Scientist: The target is a putative pterin-4-alpha-carbinolamine dehydratase from Bradymonadales, with this sequence: MPPALLDDSTIDARLKLLTGWRRDGDAIKRELLFDSFPDAIAFINRIAPLADAADHHPELFNVYNRVELTLTTHDAGGLTSNDFDLAEAINTVVD

The starting minibinder is: SSARDARLRLVMRIRDPDDPDAINTVIADIYYNDDGNIIIDLTTISSDGTITDRRTITIPDDEGSWIKLVEAFNATIELIESMQ

Colleague: All structures and binding effects here are computed predictions, not measurements.

Scientist: In the first round, is binding lost with the binder substitutions V11M and V70F?

Colleague: Yes, predicted binding declines, so the starting design remains the template. In the binder's first strand, Met11 keeps valine's contacts and adds a backbone hydrogen bond to target Tyr64. In its helix, Phe70 meets target Ile44, Asn45 and Ala48, as valine did. However, binder Ser1 loses hydrogen bonds to target His57 and Thr72. The ring may be too bulky, but neither substitution is isolated.

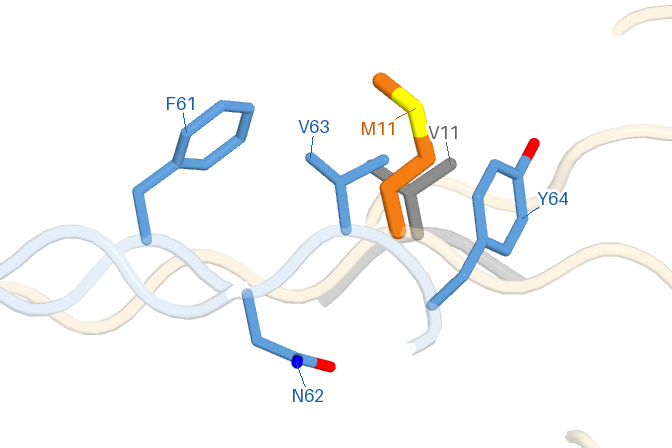
V11M beside target Phe61, Asn62, Val63 and Tyr64, with the old side chain gray, the new one orange and target residues blue. Here and below, any dashes link polar atoms that lie close in one sampled model; the text goes by what most predictions agree on, which may be fewer bonds.

Scientist: What would you expect from L10F?

Colleague: Expect weaker binding. This strand residue moves from target Phe37 to Asn62, while binder Phe73 loses its own contact with Asn62. Perhaps the larger ring crowds its neighbor.

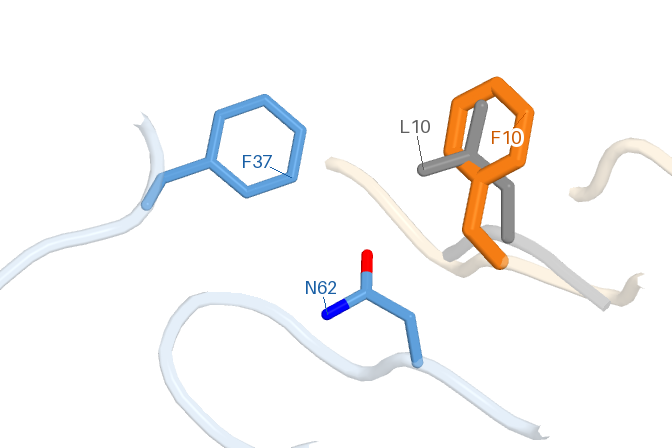
L10F with target Phe37 and Asn62.

Scientist: Would skipping D62E with W66F mean missing a better binder?

Colleague: Yes, the pair is predicted to bind better and becomes the template. Binder loop position 62 has no stable contact either way. In the helix, Phe66 keeps tryptophan's contacts with target Ala48, Ala51, Asp52, His57 and Pro58, but gives up Ile47 and Leu60. Binder Leu8 now reaches Leu60. A smaller ring may let the strand settle closer, though the credit belongs to the pair.

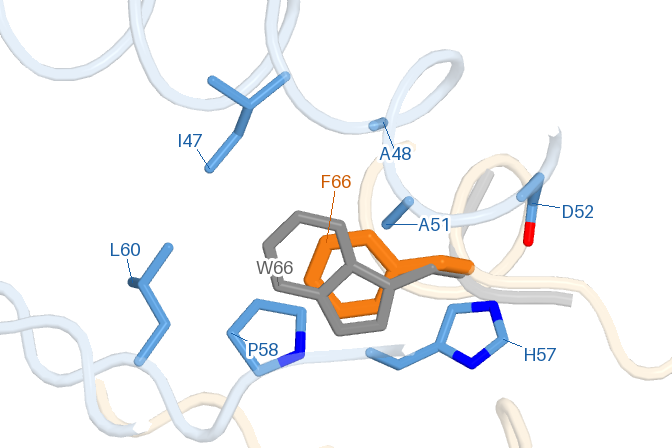
W66F among target Ile47, Ala48, Ala51, Asp52, His57, Pro58 and Leu60.

Scientist: Tell me if F73H compromises binding.

Colleague: No, predicted binding is intact, and the template stays. In the binder's helix, Phe73 rests against target Ile41, Ile44 and Asn62, whereas histidine hydrogen-bonds to Asn62. That polar bond may offset the lost hydrophobic packing.

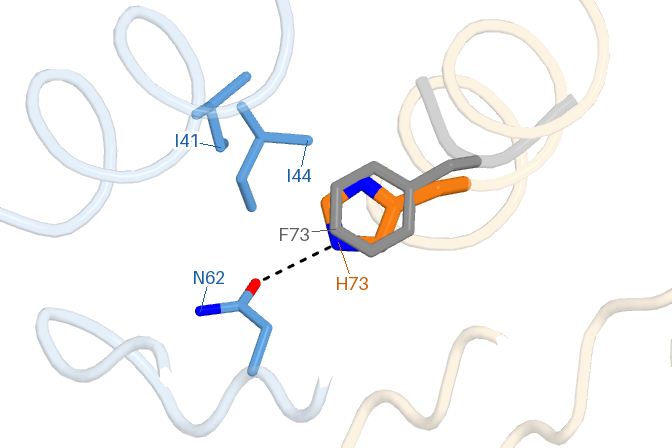
F73H with target Ile41, Ile44 and Asn62.

Scientist: Up, down or flat: how does A3H with F73I affect binding?

Colleague: Far down, in the prediction. In the binder's opening loop, His3 loses alanine's packing and backbone hydrogen bond with target His57. Ile73 only grazes target Ile44 and Leu60, and binder Phe66 and Ile67 lose their backbone bonds to target Asp52. Both loop and helix seem to loosen, and either substitution could be responsible.

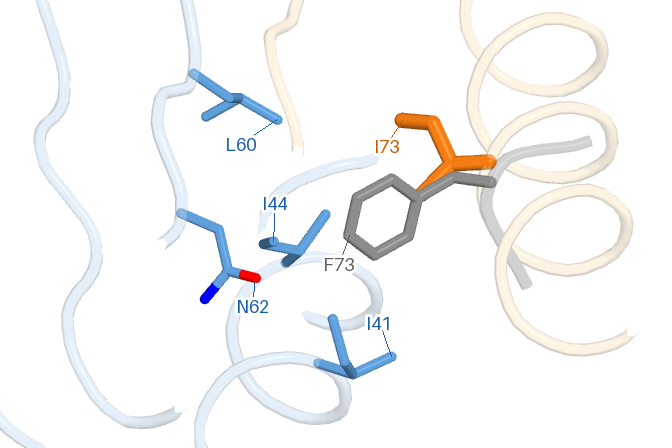
F73I with target Ile41, Ile44, Leu60 and Asn62.

Scientist: Is binding lost with S2T and R7I?

Colleague: Yes, modelled binding declines. Binder Thr2 keeps serine's backbone hydrogen bond to target His57, and Ile7 keeps arginine's strand pairing with target Leu60, so the contacts don't explain it. Removing a positive charge near target Glu59 might matter, but that is a guess.

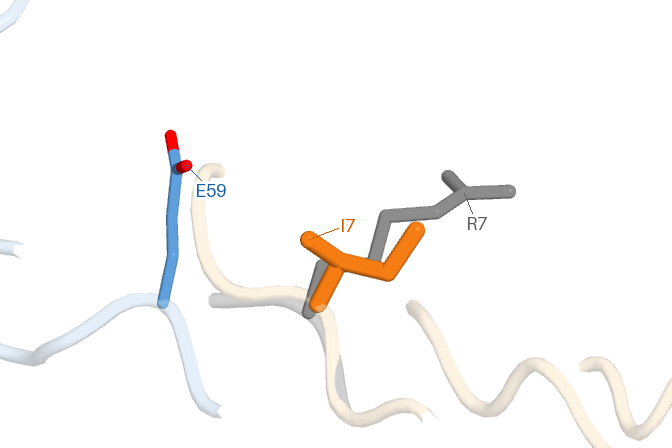
R7I near target Glu59.

Scientist: What would you expect if the binder carried S65L and N74G?

Colleague: Expect much weaker binding, with no reliable placement on the target to read new contacts from. In the template, loop residue Ser65 brushes target Asp52, and helix residue Asn74 hydrogen-bonds to target Asn45. Glycine removes that side chain and tends to destabilize helices, while leucine is a poor partner for a charge. Either could contribute.

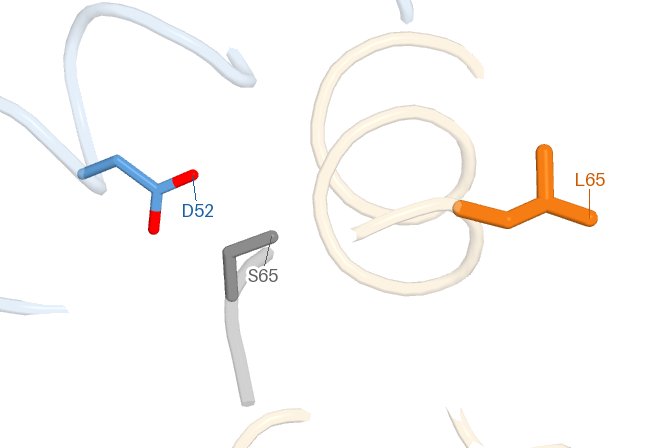
S65L near target Asp52, with the variant overlaid on the earlier design's pose.

Scientist: Would passing over R13F mean missing a better binder?

Colleague: Yes, it is predicted to bind better, so Phe13 joins the template. In the binder's first strand, Arg13 lies against target Tyr64 and hydrogen-bonds to it. Phenylalanine instead packs against target Val63. Covering that nonpolar side chain is plausibly worth more than a bond from a flexible arginine.

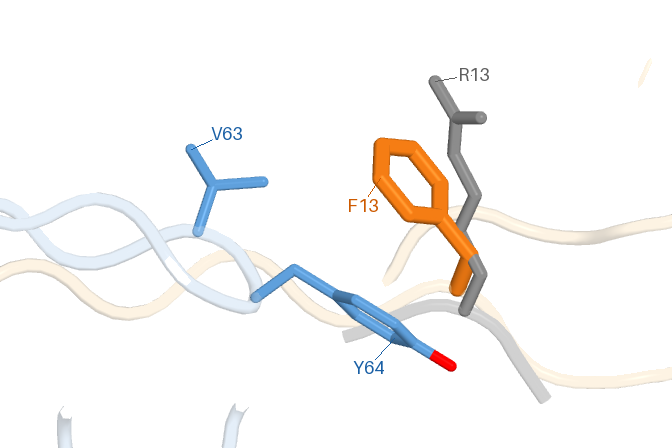
R13F with target Val63 and Tyr64.

Scientist: Tell me if S1N with F66N compromises binding.

Colleague: Yes, computed binding is compromised. Binder Ser1 hydrogen-bonds to target His56, His57, Thr72 and His74, while Asn1 keeps only a backbone bond to His57. Asn66 has no lasting contact at all. I suspect the loss of the ring against target Ala48, Ala51, His57 and Pro58, but this round can't separate the two.

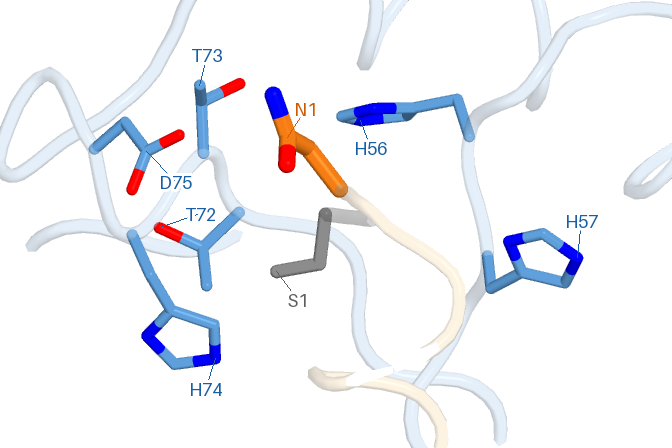
S1N with target His56, His57, Thr72, Thr73, His74 and Asp75.

Scientist: Up, down or flat for P17D with I77V?

Colleague: Flat, as modelled, so neither is kept. Binder loop position 17 has no persistent target contact as proline or aspartate. In the helix, Val77 still reaches target Phe37 and Ile41, so a slightly smaller hydrophobic residue seems sufficient.

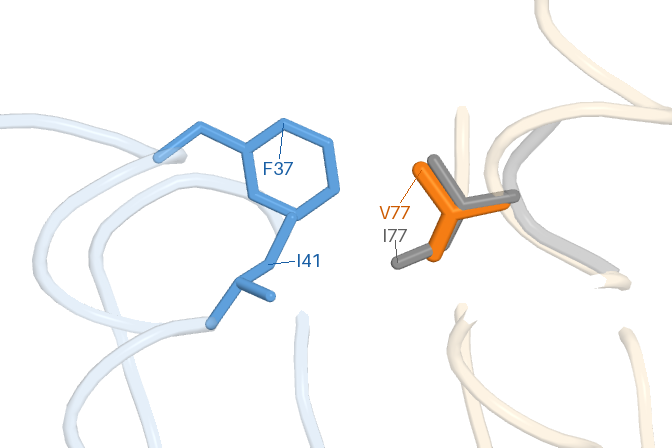
I77V with target Phe37 and Ile41.

Scientist: Is binding lost with V70S?

Colleague: Yes, predicted binding falls. Binder Val70 sits against Ile44, Asn45 and Ala48 on the target's helix. Serine loses Ile44 and only skims the other two. It is probably too small and polar to cover this largely hydrophobic patch.

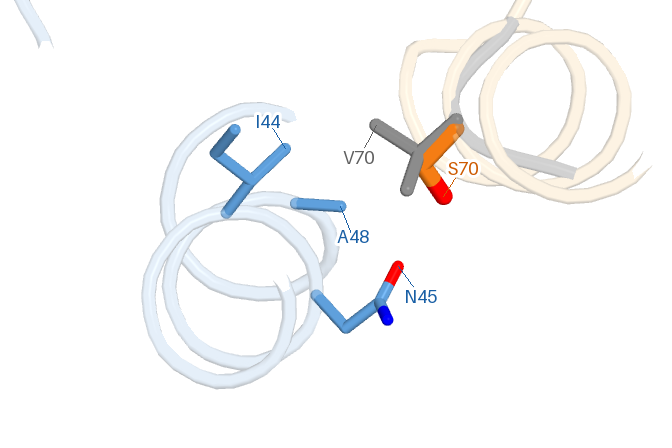
V70S with target Ile44, Asn45 and Ala48.

Scientist: What would you expect from D5M?

Colleague: Expect roughly unchanged binding, so the template stays. Methionine keeps this loop position against target His74 and removes a negative charge near target Asp75. Binder Ser2 gains hydrogen bonds to target Asp55, while Ser1 loses those to His56 and His57. The gains and losses may cancel.

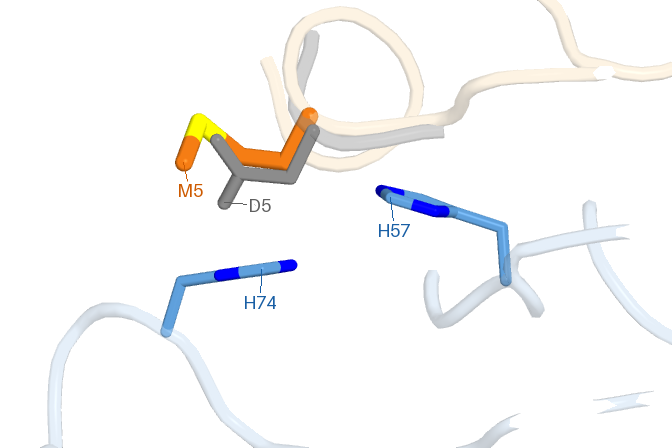
D5M with target His57 and His74.

Scientist: If I set I67V aside, do I miss a better binder?

Colleague: No, it is predicted to bind about the same. In the binder's helix, valine no longer packs against target Asp52, but keeps its backbone bond to it and its packing with Ala48 and Pro49. Isoleucine's extra carbon appears dispensable.

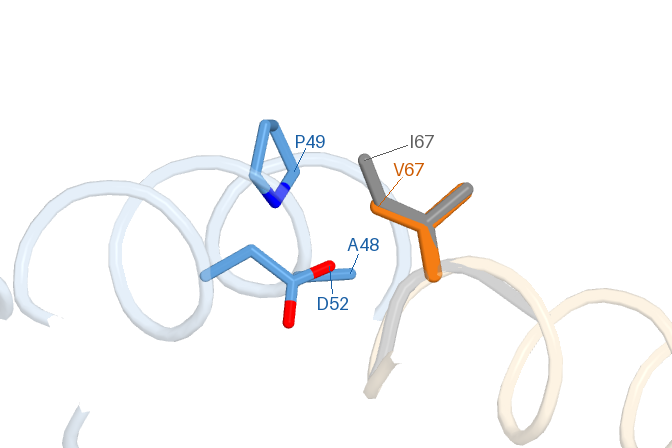
I67V with target Ala48, Pro49 and Asp52.

Scientist: Tell me if L10S compromises binding.

Colleague: No, modelled binding holds, though without a gain worth keeping. Serine trades leucine's contact with target Phe37 for a hydrogen bond to target Asn62, and binder Val11 gains a backbone bond to target Tyr64. Both Ser10 and Phe10 leave Phe37, so the predicted decline with L10F more likely reflects bulk than that missing contact.

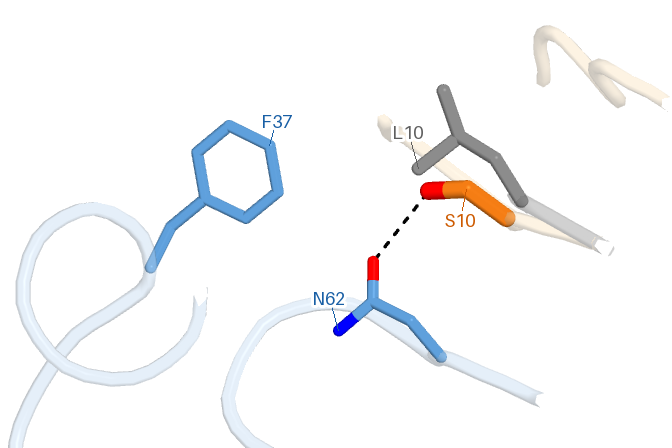
L10S with target Phe37 and Asn62.

Scientist: Up, down or flat for S1L?

Colleague: Flat, by prediction, and the template is unchanged. Leucine gives up all of serine's hydrogen bonds and only lightly meets target Asp55, His57 and Asp75. That network at the binder's tip apparently contributes little, which strengthens my suspicion of F66N in the earlier pair.

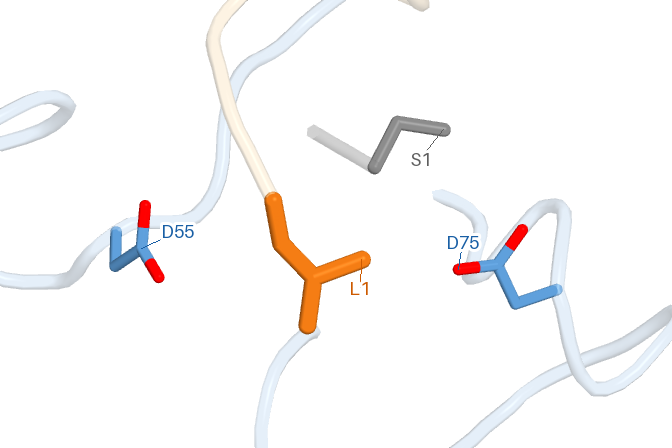
S1L near target Asp55 and Asp75, with the old binder overlaid on the new pose.

Scientist: Is binding lost with L8F and S65R?

Colleague: Yes, computed binding weakens. Binder Phe8 touches target Leu60 as leucine did, and Arg65 turns serine's faint contact with target Asp52 into a salt bridge. Binder Ser1 loses several bonds, but S1L suggests those matter little. The contacts don't explain the decline, though crowding by the ring is possible.

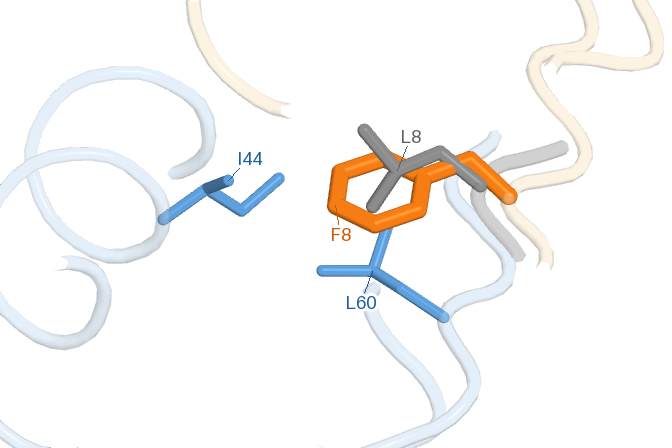
L8F with target Ile44 and Leu60.

Scientist: What would you expect from R7K?

Colleague: Expect similar binding, so arginine stays. Lysine keeps the backbone pairing with target Leu60, as well as the positive charge. That fits the guess about target Glu59, although neither side chain shows a salt bridge to it.

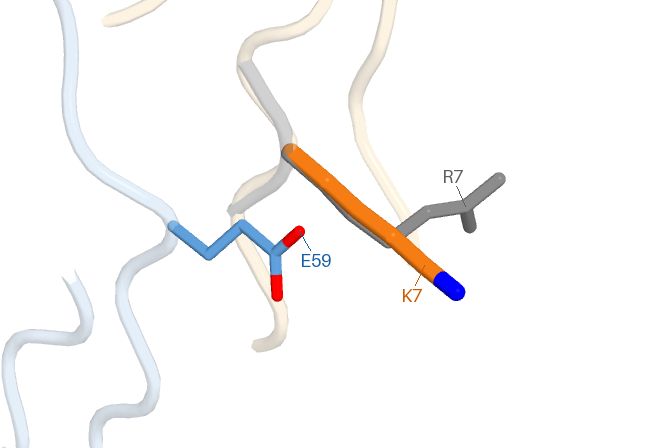
R7K near target Glu59.

Scientist: Would leaving out S2R mean missing a better binder?

Colleague: No, predicted binding is about the same. Binder Ser2 makes only slight contact with target His57, while arginine forms a salt bridge with target Asp75. On a loop at the chain's end, that bridge may barely repay the cost of shedding water and holding a long side chain still.

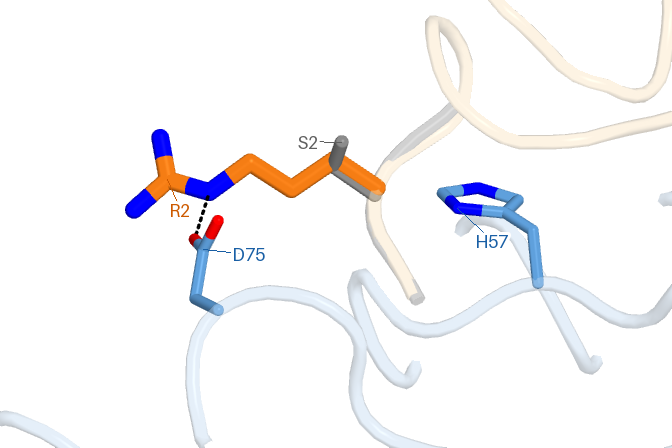
S2R with target His57 and Asp75.

Scientist: Tell me if R9Y compromises binding.

Colleague: No, modelled binding is preserved, and the template stays. Like arginine, binder Tyr9 lies against target Phe61 and makes backbone bonds to Leu60 and Asn62. Strand pairing uses the main chain, which probably explains why such different side chains both serve.

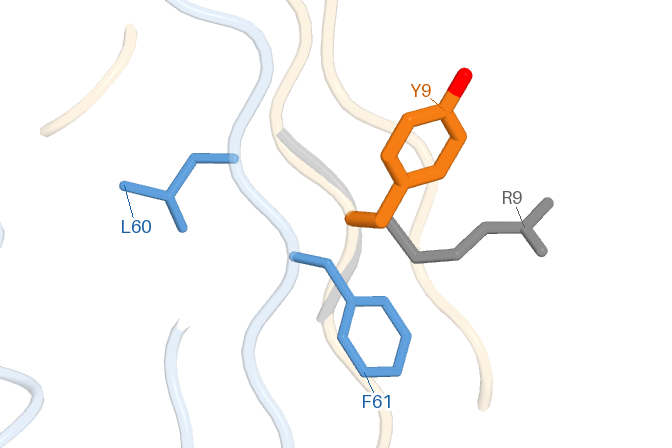
R9Y with target Leu60 and Phe61.

Scientist: Which design comes out best overall?

Colleague: The template carrying R13F, D62E and W66F. It is predicted to bind far better than the starting design, with a confidently modelled interface. Its sequence is: SSARDARLRLVMFIRDPDDPDAINTVIADIYYNDDGNIIIDLTTISSDGTITDRRTITIPDEEGSFIKLVEAFNATIELIESMQ

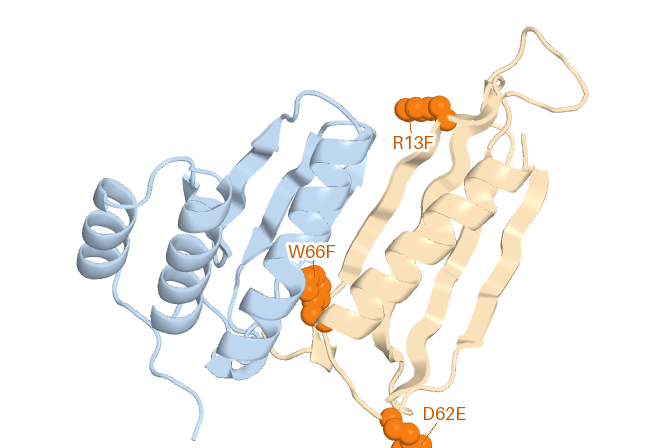
The final complex, with the target pale blue, the binder pale orange and side chains that differ from the start as orange spheres.

Scientist: So what does this target want from a binder?

Colleague: The predictions favor a strand and a helix working together. Binder positions 7, 9 and 11 pair through their backbones with target Leu60 and Asn62. Leu8 covers target Leu60, Met12 meets Phe37, and phenylalanine at 13, against Val63, is the only improvement traced to a single substitution. Position 7 takes arginine or lysine, 9 takes arginine or tyrosine, and 10 takes leucine or serine.

Along the binder's helix, they favor phenylalanine at 66, valine at 70, and isoleucine or valine at 67 and 77, covering the target's surface from Phe37 to Pro58. Position 73 accepts phenylalanine or histidine, and Asn74 supplies a hydrogen bond to target Asn45.

They argue against phenylalanine at 10 and serine at 70. Asparagine at 66, glycine at 74, isoleucine at 7 or 73, histidine at 3, and rings at 8 or 70 are also suspect, though each appears only in a pair, as do leucine and arginine at 65. New salt bridges bring no predicted gain here, so the predictions favor preserving the strand pairing and fitting hydrophobic side chains to the space available.